# Reshaping a minibinder against pyrimidine dimer DNA glycosylase

The starting design is a 75-residue minibinder that lays two helices and their connecting loop across pyrimidine dimer DNA glycosylase. Every structure and outcome here is inferred from computed predictions, not measured.

Target sequence: MRMWMVNPRVMCRQHLLGEHVEIHMLIGAIGRGKSVRGYLEKGLLEVHSLYSRHEELVEEMKRRGYCHRSDVEEKWRTVEKLGAIDRKKSLEELAKRCPRCKRRISENRN

Starting binder: QPPYLRADSAQQRREQRALDALMRPFGRRLRALNRAAGGGAPNDDRLSEEFSEKLEALLREADRTMDEVFAALDQ

In silico complex, binder last:
């Protein structure tokens, strides 16, 4: 599980929807008092960004025609700063793993 | 100390493994759903209302399964 934190427009459908599900699961685990330390240590989670990233993903999903109903509670807008994601490294890894995302990244340049 | 910041422990590792294991079947279901919904060119990203309903149901099931898995770990 991870947050990609890349421009949602460059994500293929699988990765876009995958990150959306994984954000809900991370929020669910934290809300239940379960440890997410492994994701923090690996640079895969930014707790203070969960709300805003969810909104970015939802905006792109709606642009693609998704009828979104899975809201995130407002209390997640203002949470303690915790974790860090290297967005450049994340973009590089996404392009390496996924040919569809790699293609979308090159197309998005223009 | 908040539970998500606790030092690495056996319980923390079990919780993380359980969360990762929980995600595998949902990841497979999402891939299957995407294949069934893909009827156009390889870059066709259009999402239908029916697809949205199935994905929303998947999220609700994942949340319920998380309750069950974590309740078992708290035994």
């Amino acid at each position: 599980m991870r947050m990609w934190m890349v421009n949602p427009r460059v994500m293929c459908r699988q990765h876009l929807l995958g990150e959306h599900v994984e954000i809900h699961m991370l929020i669910g685990a934290i809300g239940r008092g379960k440890s997410v330390r492994g994701y923090l240590e690996k640079g895969l989670l930014e707790v203070h960004s969960l709300y805003s990233r969810h909104e970015e993903l939802v905006e792109e999903m709606k642009r693609r025609g998704y009828c979104h109903r899975s809201d995130v509670e407002e209390k997640w807008r203002t949470v303690e700063k915790l974790g860090a994601i290297d967005r450049k490294k994340s973009l590089e890894e996404l392009a390496k793993r996924c040919p569809r995302c790699k293609r979308r990244i090159s197309e998005n340049r223009n | 100390q908040p539970p998500y910041l606790r030092a690495d422990s056996a319980q923390q590792r079990r919780e993380q493994r359980a969360l990762d294991a929980l995600m595998r079947p949902f990841g497979r279901r999402l891939r299957a759903l995407n294949r069934a919904a893909g009827g156009g060119a390889p870059n066709d990203d259009r999402l239908s209302e029916e697809f949205s309903e199935k994905l929303e149901a998947l999220l609700r099931e994942a949340d319920r399964t998380m309750d069950e898995v974590f309740a078992a770990l708290d035994q």

The binder's helices cover a nonpolar strip formed by the target's Leu17, Val21 and Met25. Its connecting loop sits against target Arg13, Arg64 and Tyr66, while acidic residues late in the second helix pair with target Arg32 and Lys34. Below, residues belong to the binder unless marked as the target's.

## Round 1: L19E and N43D

Is the L19E and N43D variant predicted to bind better, worse or the same as the start? About the same.

In the first helix, Glu19 rests against target Met1 and Tyr39 as leucine did. Loop position 43 only grazes the target with either side chain. The start remains the running best.

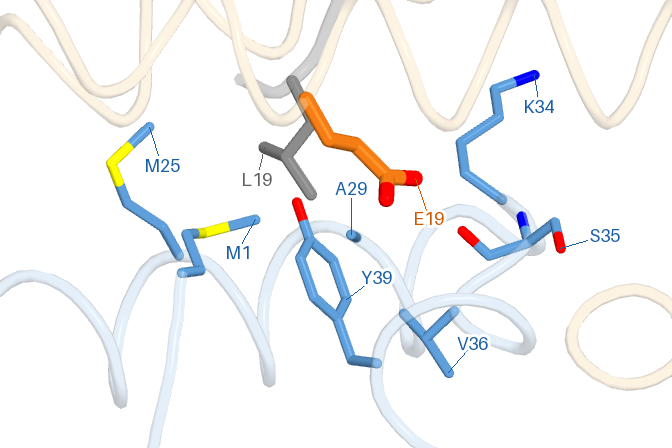
L19E near target Met1 and Tyr39, with the old side chain gray, the new one orange and target residues blue. Throughout, dashed lines are the polar contacts of just the one model drawn; the text goes by what most predictions agree on, which may be fewer bonds.

## Round 2: E56K and D63N

Do E56K and D63N help, hurt or leave predicted binding alone? They hurt.

In the second helix, Glu56 hydrogen-bonds to target Tyr66, Ser70 and nearby backbone, whereas lysine merely leans on target His68. Asn63 keeps a backbone hydrogen bond to target Arg32 but loses aspartate's salt bridge. Either loss could matter, and both substitutions are dropped.

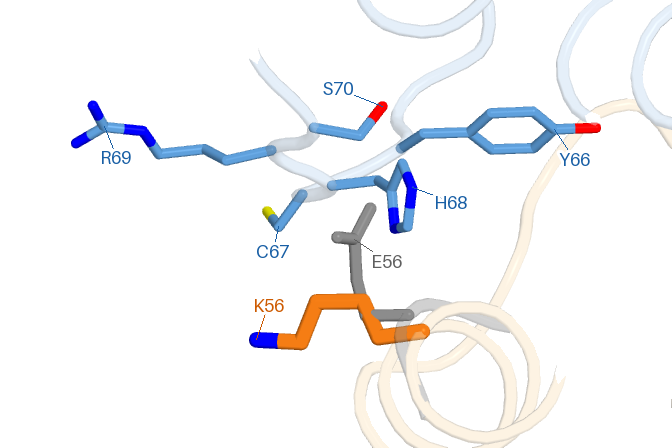
E56K beside target Tyr66, His68 and Ser70.

## Round 3: N34H and L47F

If N34H and L47F were the only changes, would predicted binding stay the same? No, it would increase.

In the loop, Leu47 touches target Arg13, Arg64 and Tyr66. Phenylalanine keeps these and also reaches target Leu16, Leu17, Met61 and Gly65, suggesting that the larger ring fills the pocket better. His34 still hydrogen-bonds to target Arg13, but trades asparagine's hydrogen bond to target Gln14 for packing. Both enter the running best, their separate contributions unknown.

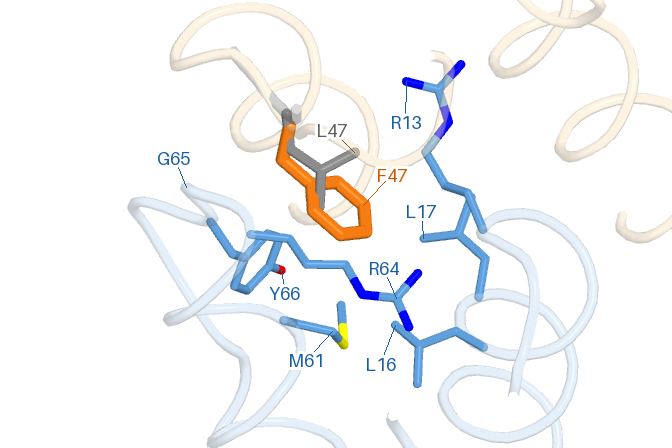
L47F among target Arg13, Leu17, Met61 and Tyr66.

## Round 4: R46S and M66S

Do R46S and M66S loosen the binder's modelled hold? Yes, the hold is reduced.

Ser46 keeps the loop's backbone hydrogen bond to target Arg13 but loses arginine's bonds to the backbone of target Arg63 and Arg64. In the second helix, serine gives up most of Met66's packing against target Met25, Gly28 and Arg32. Neither is kept.

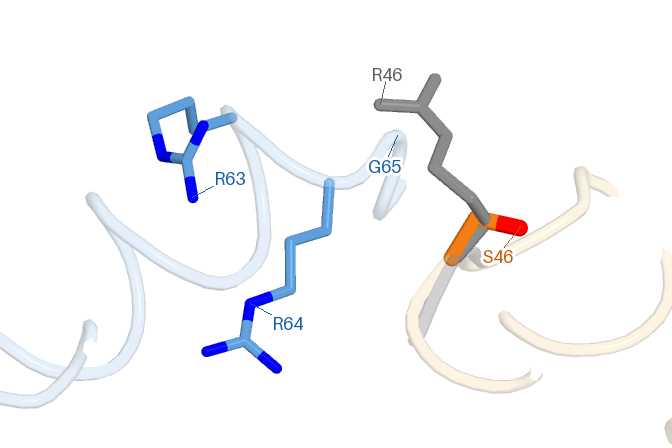
R46S next to target Arg63, Arg64 and Gly65.

## Round 5: E56R and F70V

What happens to predicted binding with E56R and F70V? It gets much weaker.

Arg56 replaces glutamate's hydrogen bonds with a contact on target Arg69, bringing like charges together. Near the end of the second helix, Val70 still meets target Arg32 and Lys34 but lacks phenylalanine's reach to target Ala29. The pair is discarded.

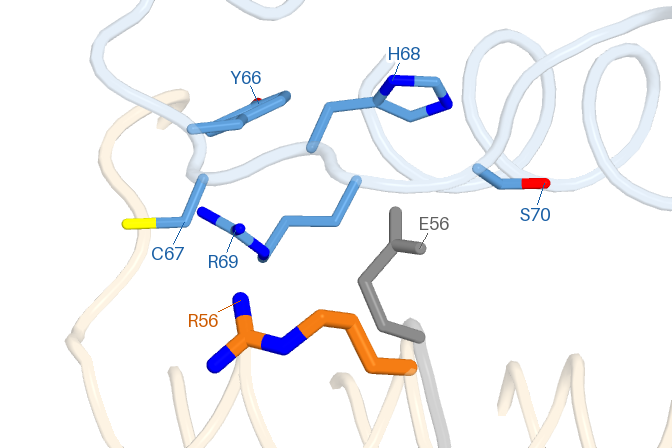
E56R with target Tyr66, Arg69 and Ser70.

## Round 6: Q16S and F51W

Would Q16S and F51W be a gain or a loss for predicted binding? A loss.

Position 16 only skims the target before and after. Phe51 lies against target Arg13 and Leu17, while tryptophan finds no lasting contact. His34 and Ala37 also lose their backbone hydrogen bonds to target Arg13, so the bulkier ring may disturb that corner. The running best stands.

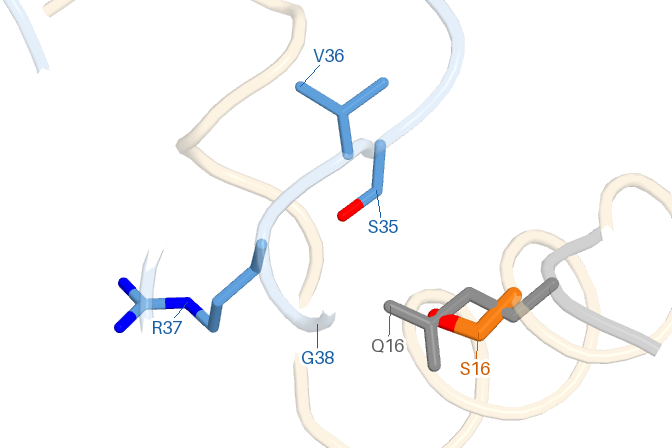
Q16S near target Ser35, Arg37 and Gly38.

## Round 7: H34D and D67S

With H34D and D67S, is predicted binding better, worse or the same? Roughly the same.

Late in the first helix, Asp34 exchanges histidine's packing for salt bridges to target Arg13 and Arg100. Ser67 turns a salt bridge to target Arg32 into a hydrogen bond. These effects may cancel, or both may be small. Neither substitution is adopted.

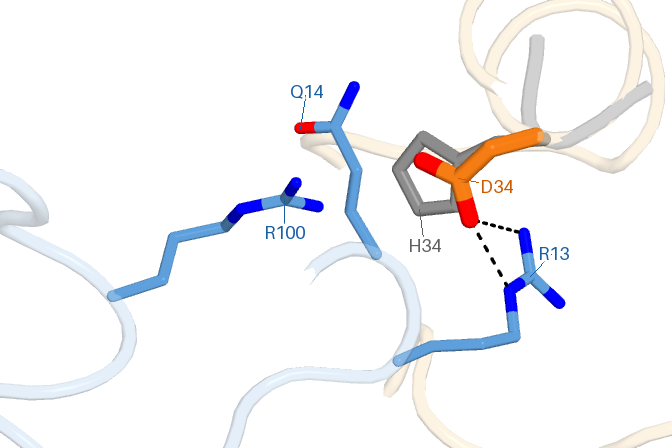
H34D beside target Arg13, Gln14 and Arg100.

## Round 8: D8R and D63S

How do D8R and D63S rate in the prediction: helpful, harmful or neutral? Neutral, and the running best is unchanged.

Position 8, in the opening loop, goes from brushing target Arg37 to no stable contact. Ser63 hydrogen-bonds to target Arg32 in place of the salt bridge. That bridge therefore looks dispensable, which points toward E56K as the trouble in round 2.

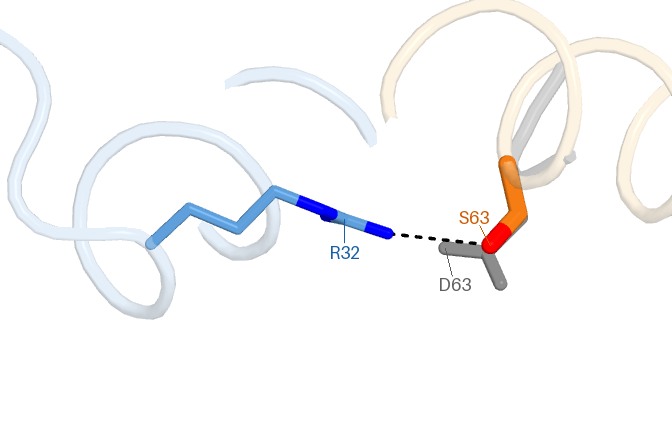
D63S and target Arg32.

## Round 9: G39F and L59V

Would predicted binding hold steady with just G39F and L59V? No, it would fall sharply.

Leu59 spans target Val21 and His24, but the shorter valine reaches only the histidine. In the loop, Phe39 presses on target Arg13, which glycine hardly met, and the backbone bonds from His34 and Ala37 to that arginine disappear. Lost packing and crowding are both plausible causes. Neither substitution survives.

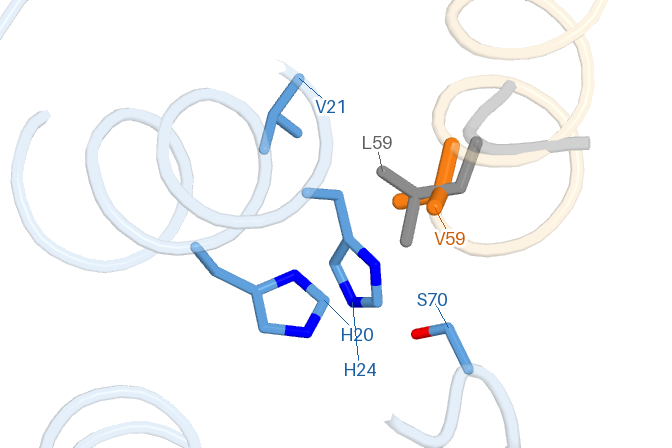
L59V facing target Val21 and His24.

## Round 10: M23F and E56P

Do M23F and E56P weaken the predicted grip? Yes, it slackens, and both are set aside.

Phe23 touches target Met1, Glu22 and Met25, just as methionine did. Pro56 loses glutamate's hydrogen bonds and may strain the second helix. Every variant replacing Glu56 has fared worse, though always with a companion substitution.

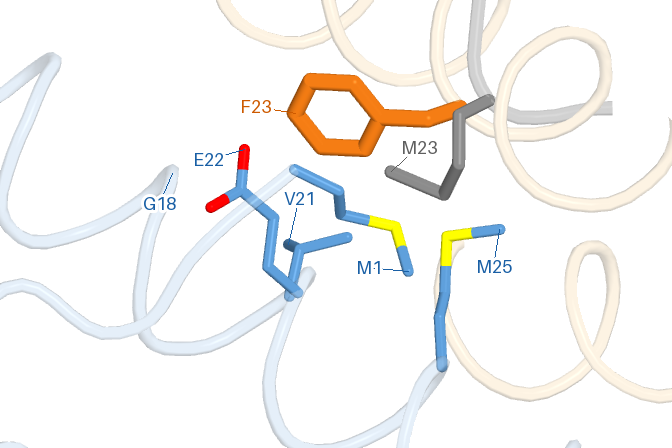
M23F near target Met1, Glu22 and Met25.

## Round 11: D45Y and L55Q

What becomes of modelled binding if we go with D45Y and L55Q? It gets far weaker.

Tyr45 abandons aspartate's salt bridge to target Arg104 and its contact with target Arg64. Gln55 loses leucine's snug fit against target Leu17 and Tyr66, perhaps because a polar amide suits that greasy patch poorly. The running best stays.

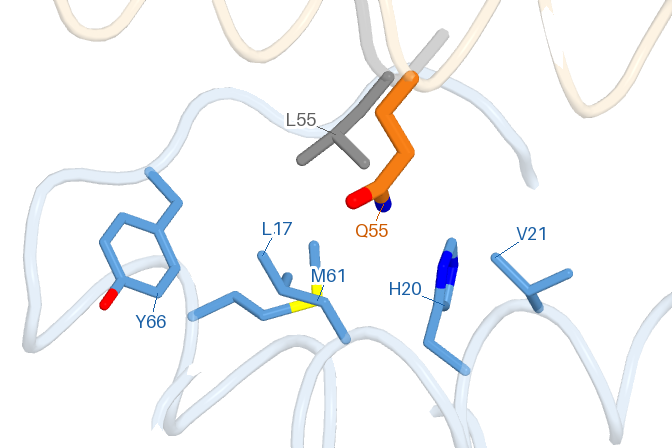
L55Q among target Leu17, His20, Met61 and Tyr66.

## Round 12: A7L and L19F

Are A7L and L19F a predicted gain or loss? Neither one.

Position 7 stays at the fringe of target Arg37. Phe19 keeps leucine's neighbours and adds target Met25 and Leu26. The contacts do not explain why this extra packing brings no benefit, and the pair is left behind.

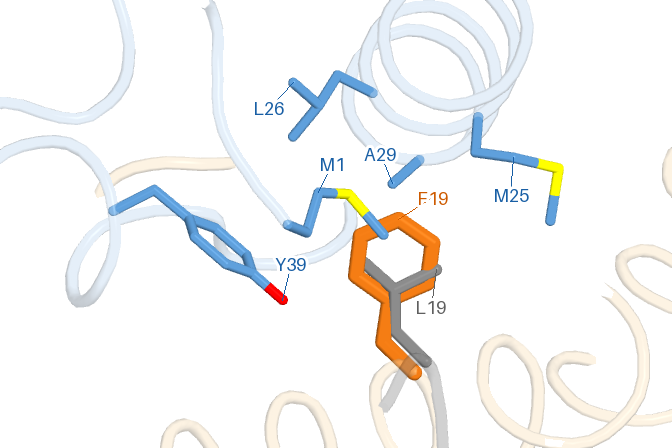
L19F with target Met25, Leu26, Ala29 and Tyr39.

## Round 13: M23F and P25E

Is the M23F and P25E variant expected to bind better, worse or the same as the running best? Better.

This time Phe23 extends beyond methionine's contacts to target Leu26 and Tyr39. Nearby, Phe26 settles onto target Met25 as Leu22 leaves it. Position 25 has no persistent target contact either way, but removing proline may steady the first helix and help seat the ring. The credit belongs to the pair, and both join the running best.

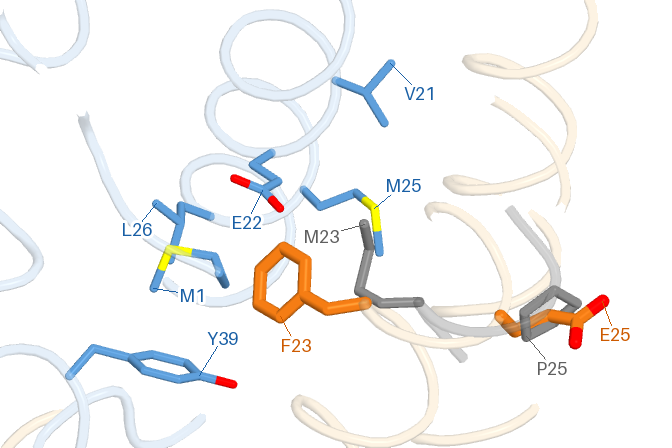
M23F and P25E with target Met1, Met25, Leu26 and Tyr39.

## Round 14: R46A and F51D

Do R46A and F51D help, hurt or come out neutral for computed binding? Neutral, so they are not retained.

Ala46 loses arginine's contact with target Arg64 but keeps the backbone bond to target Arg13. Asp51 gives up the ring's packing on target Arg13 and Leu17. New contacts, such as Leu58 on target Val21, may compensate. Arginine's apparent dispensability makes M66S the likelier culprit in round 4.

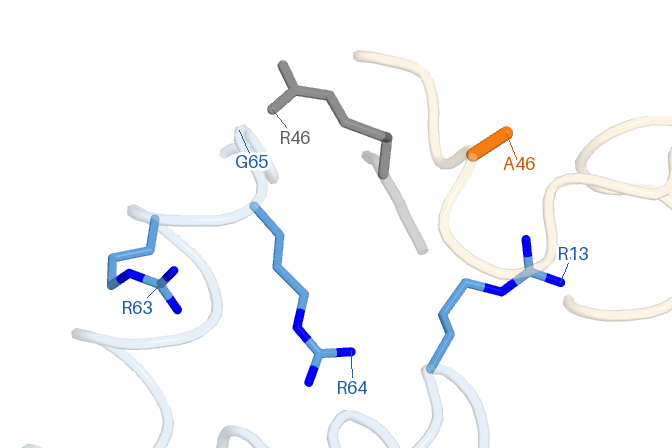
R46A beside target Arg13, Arg63 and Arg64.

## Round 15: D20N and D74E

If only D20N and D74E differed, would predicted binding remain the same? Yes, about the same.

Asn20 retains a side-chain hydrogen bond to target Tyr39, though the backbone bond goes. Glu74 preserves aspartate's salt bridge to target Lys34. The chemistry changes little, and the running best carries on without them.

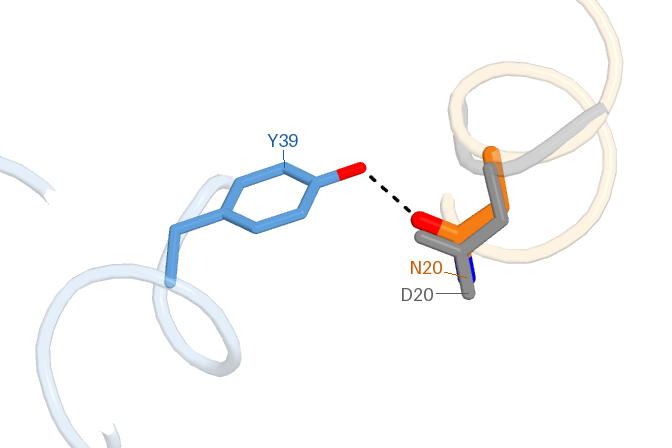
D20N and target Tyr39.

## Round 16: L30I and F47R

Do L30I and F47R reduce how well the binder is expected to hold on? Yes, the hold is reduced.

Ile30 keeps leucine's contacts with target Leu17 and Val21 and adds target Gly18. Arg47, however, all but leaves the pocket that phenylalanine filled, and its backbone bond to target Arg64 breaks. A positive charge probably sits badly between target Arg13 and Arg64. Both are dropped.

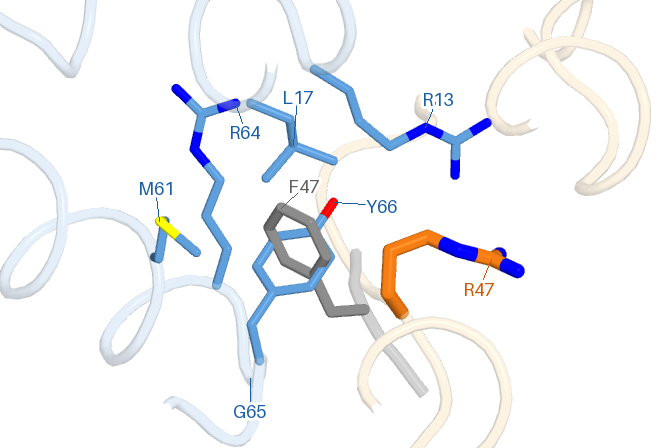
F47R among target Arg13, Met61, Arg64 and Tyr66.

## The resulting design

The best design overall comes from round 13 and carries M23F, P25E, N34H and L47F. It is predicted to bind far better than the start, with a confidently modelled interface.

Final binder: QPPYLRADSAQQRREQRALDALFREFGRRLRALHRAAGGGAPNDDRFSEEFSEKLEALLREADRTMDEVFAALDQ

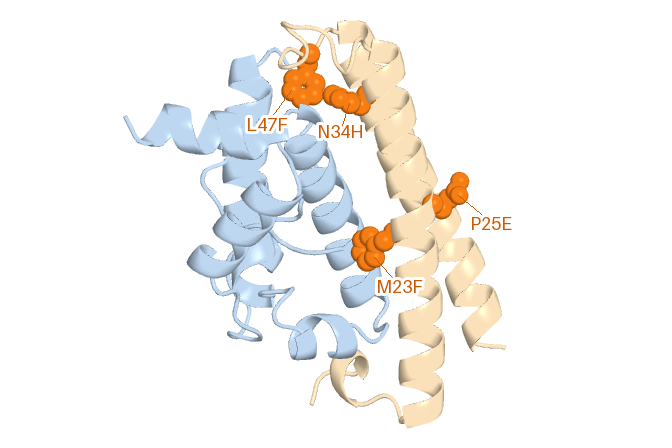
The whole final complex, with the target pale blue, the binder pale orange and side chains that differ from the start as orange spheres.

## What this target wants

Because substitutions came in pairs, lessons about single positions are inferences. The predictions favor phenylalanine at 47, in the pocket lined by target Leu17, Met61 and Tyr66, and phenylalanine at 23 together with glutamate in place of Pro25. They also favor keeping the second helix's large nonpolar residues: Leu55, Leu59, Met66 and Phe70.

Among polar contacts, they favor Glu56 near target Tyr66, Asp45 near target Arg64 and Arg104, and a partner for target Arg13 at 34, where histidine and aspartate both appear workable. Positions 19, 63 and 67 look more forgiving.

The changes to avoid, by these predictions, are positive charge at 47 or 56, proline at 56, smaller or polar replacements for those large helix residues, and added bulk at 39 or 51 that may disturb the backbone hydrogen bonds to target Arg13.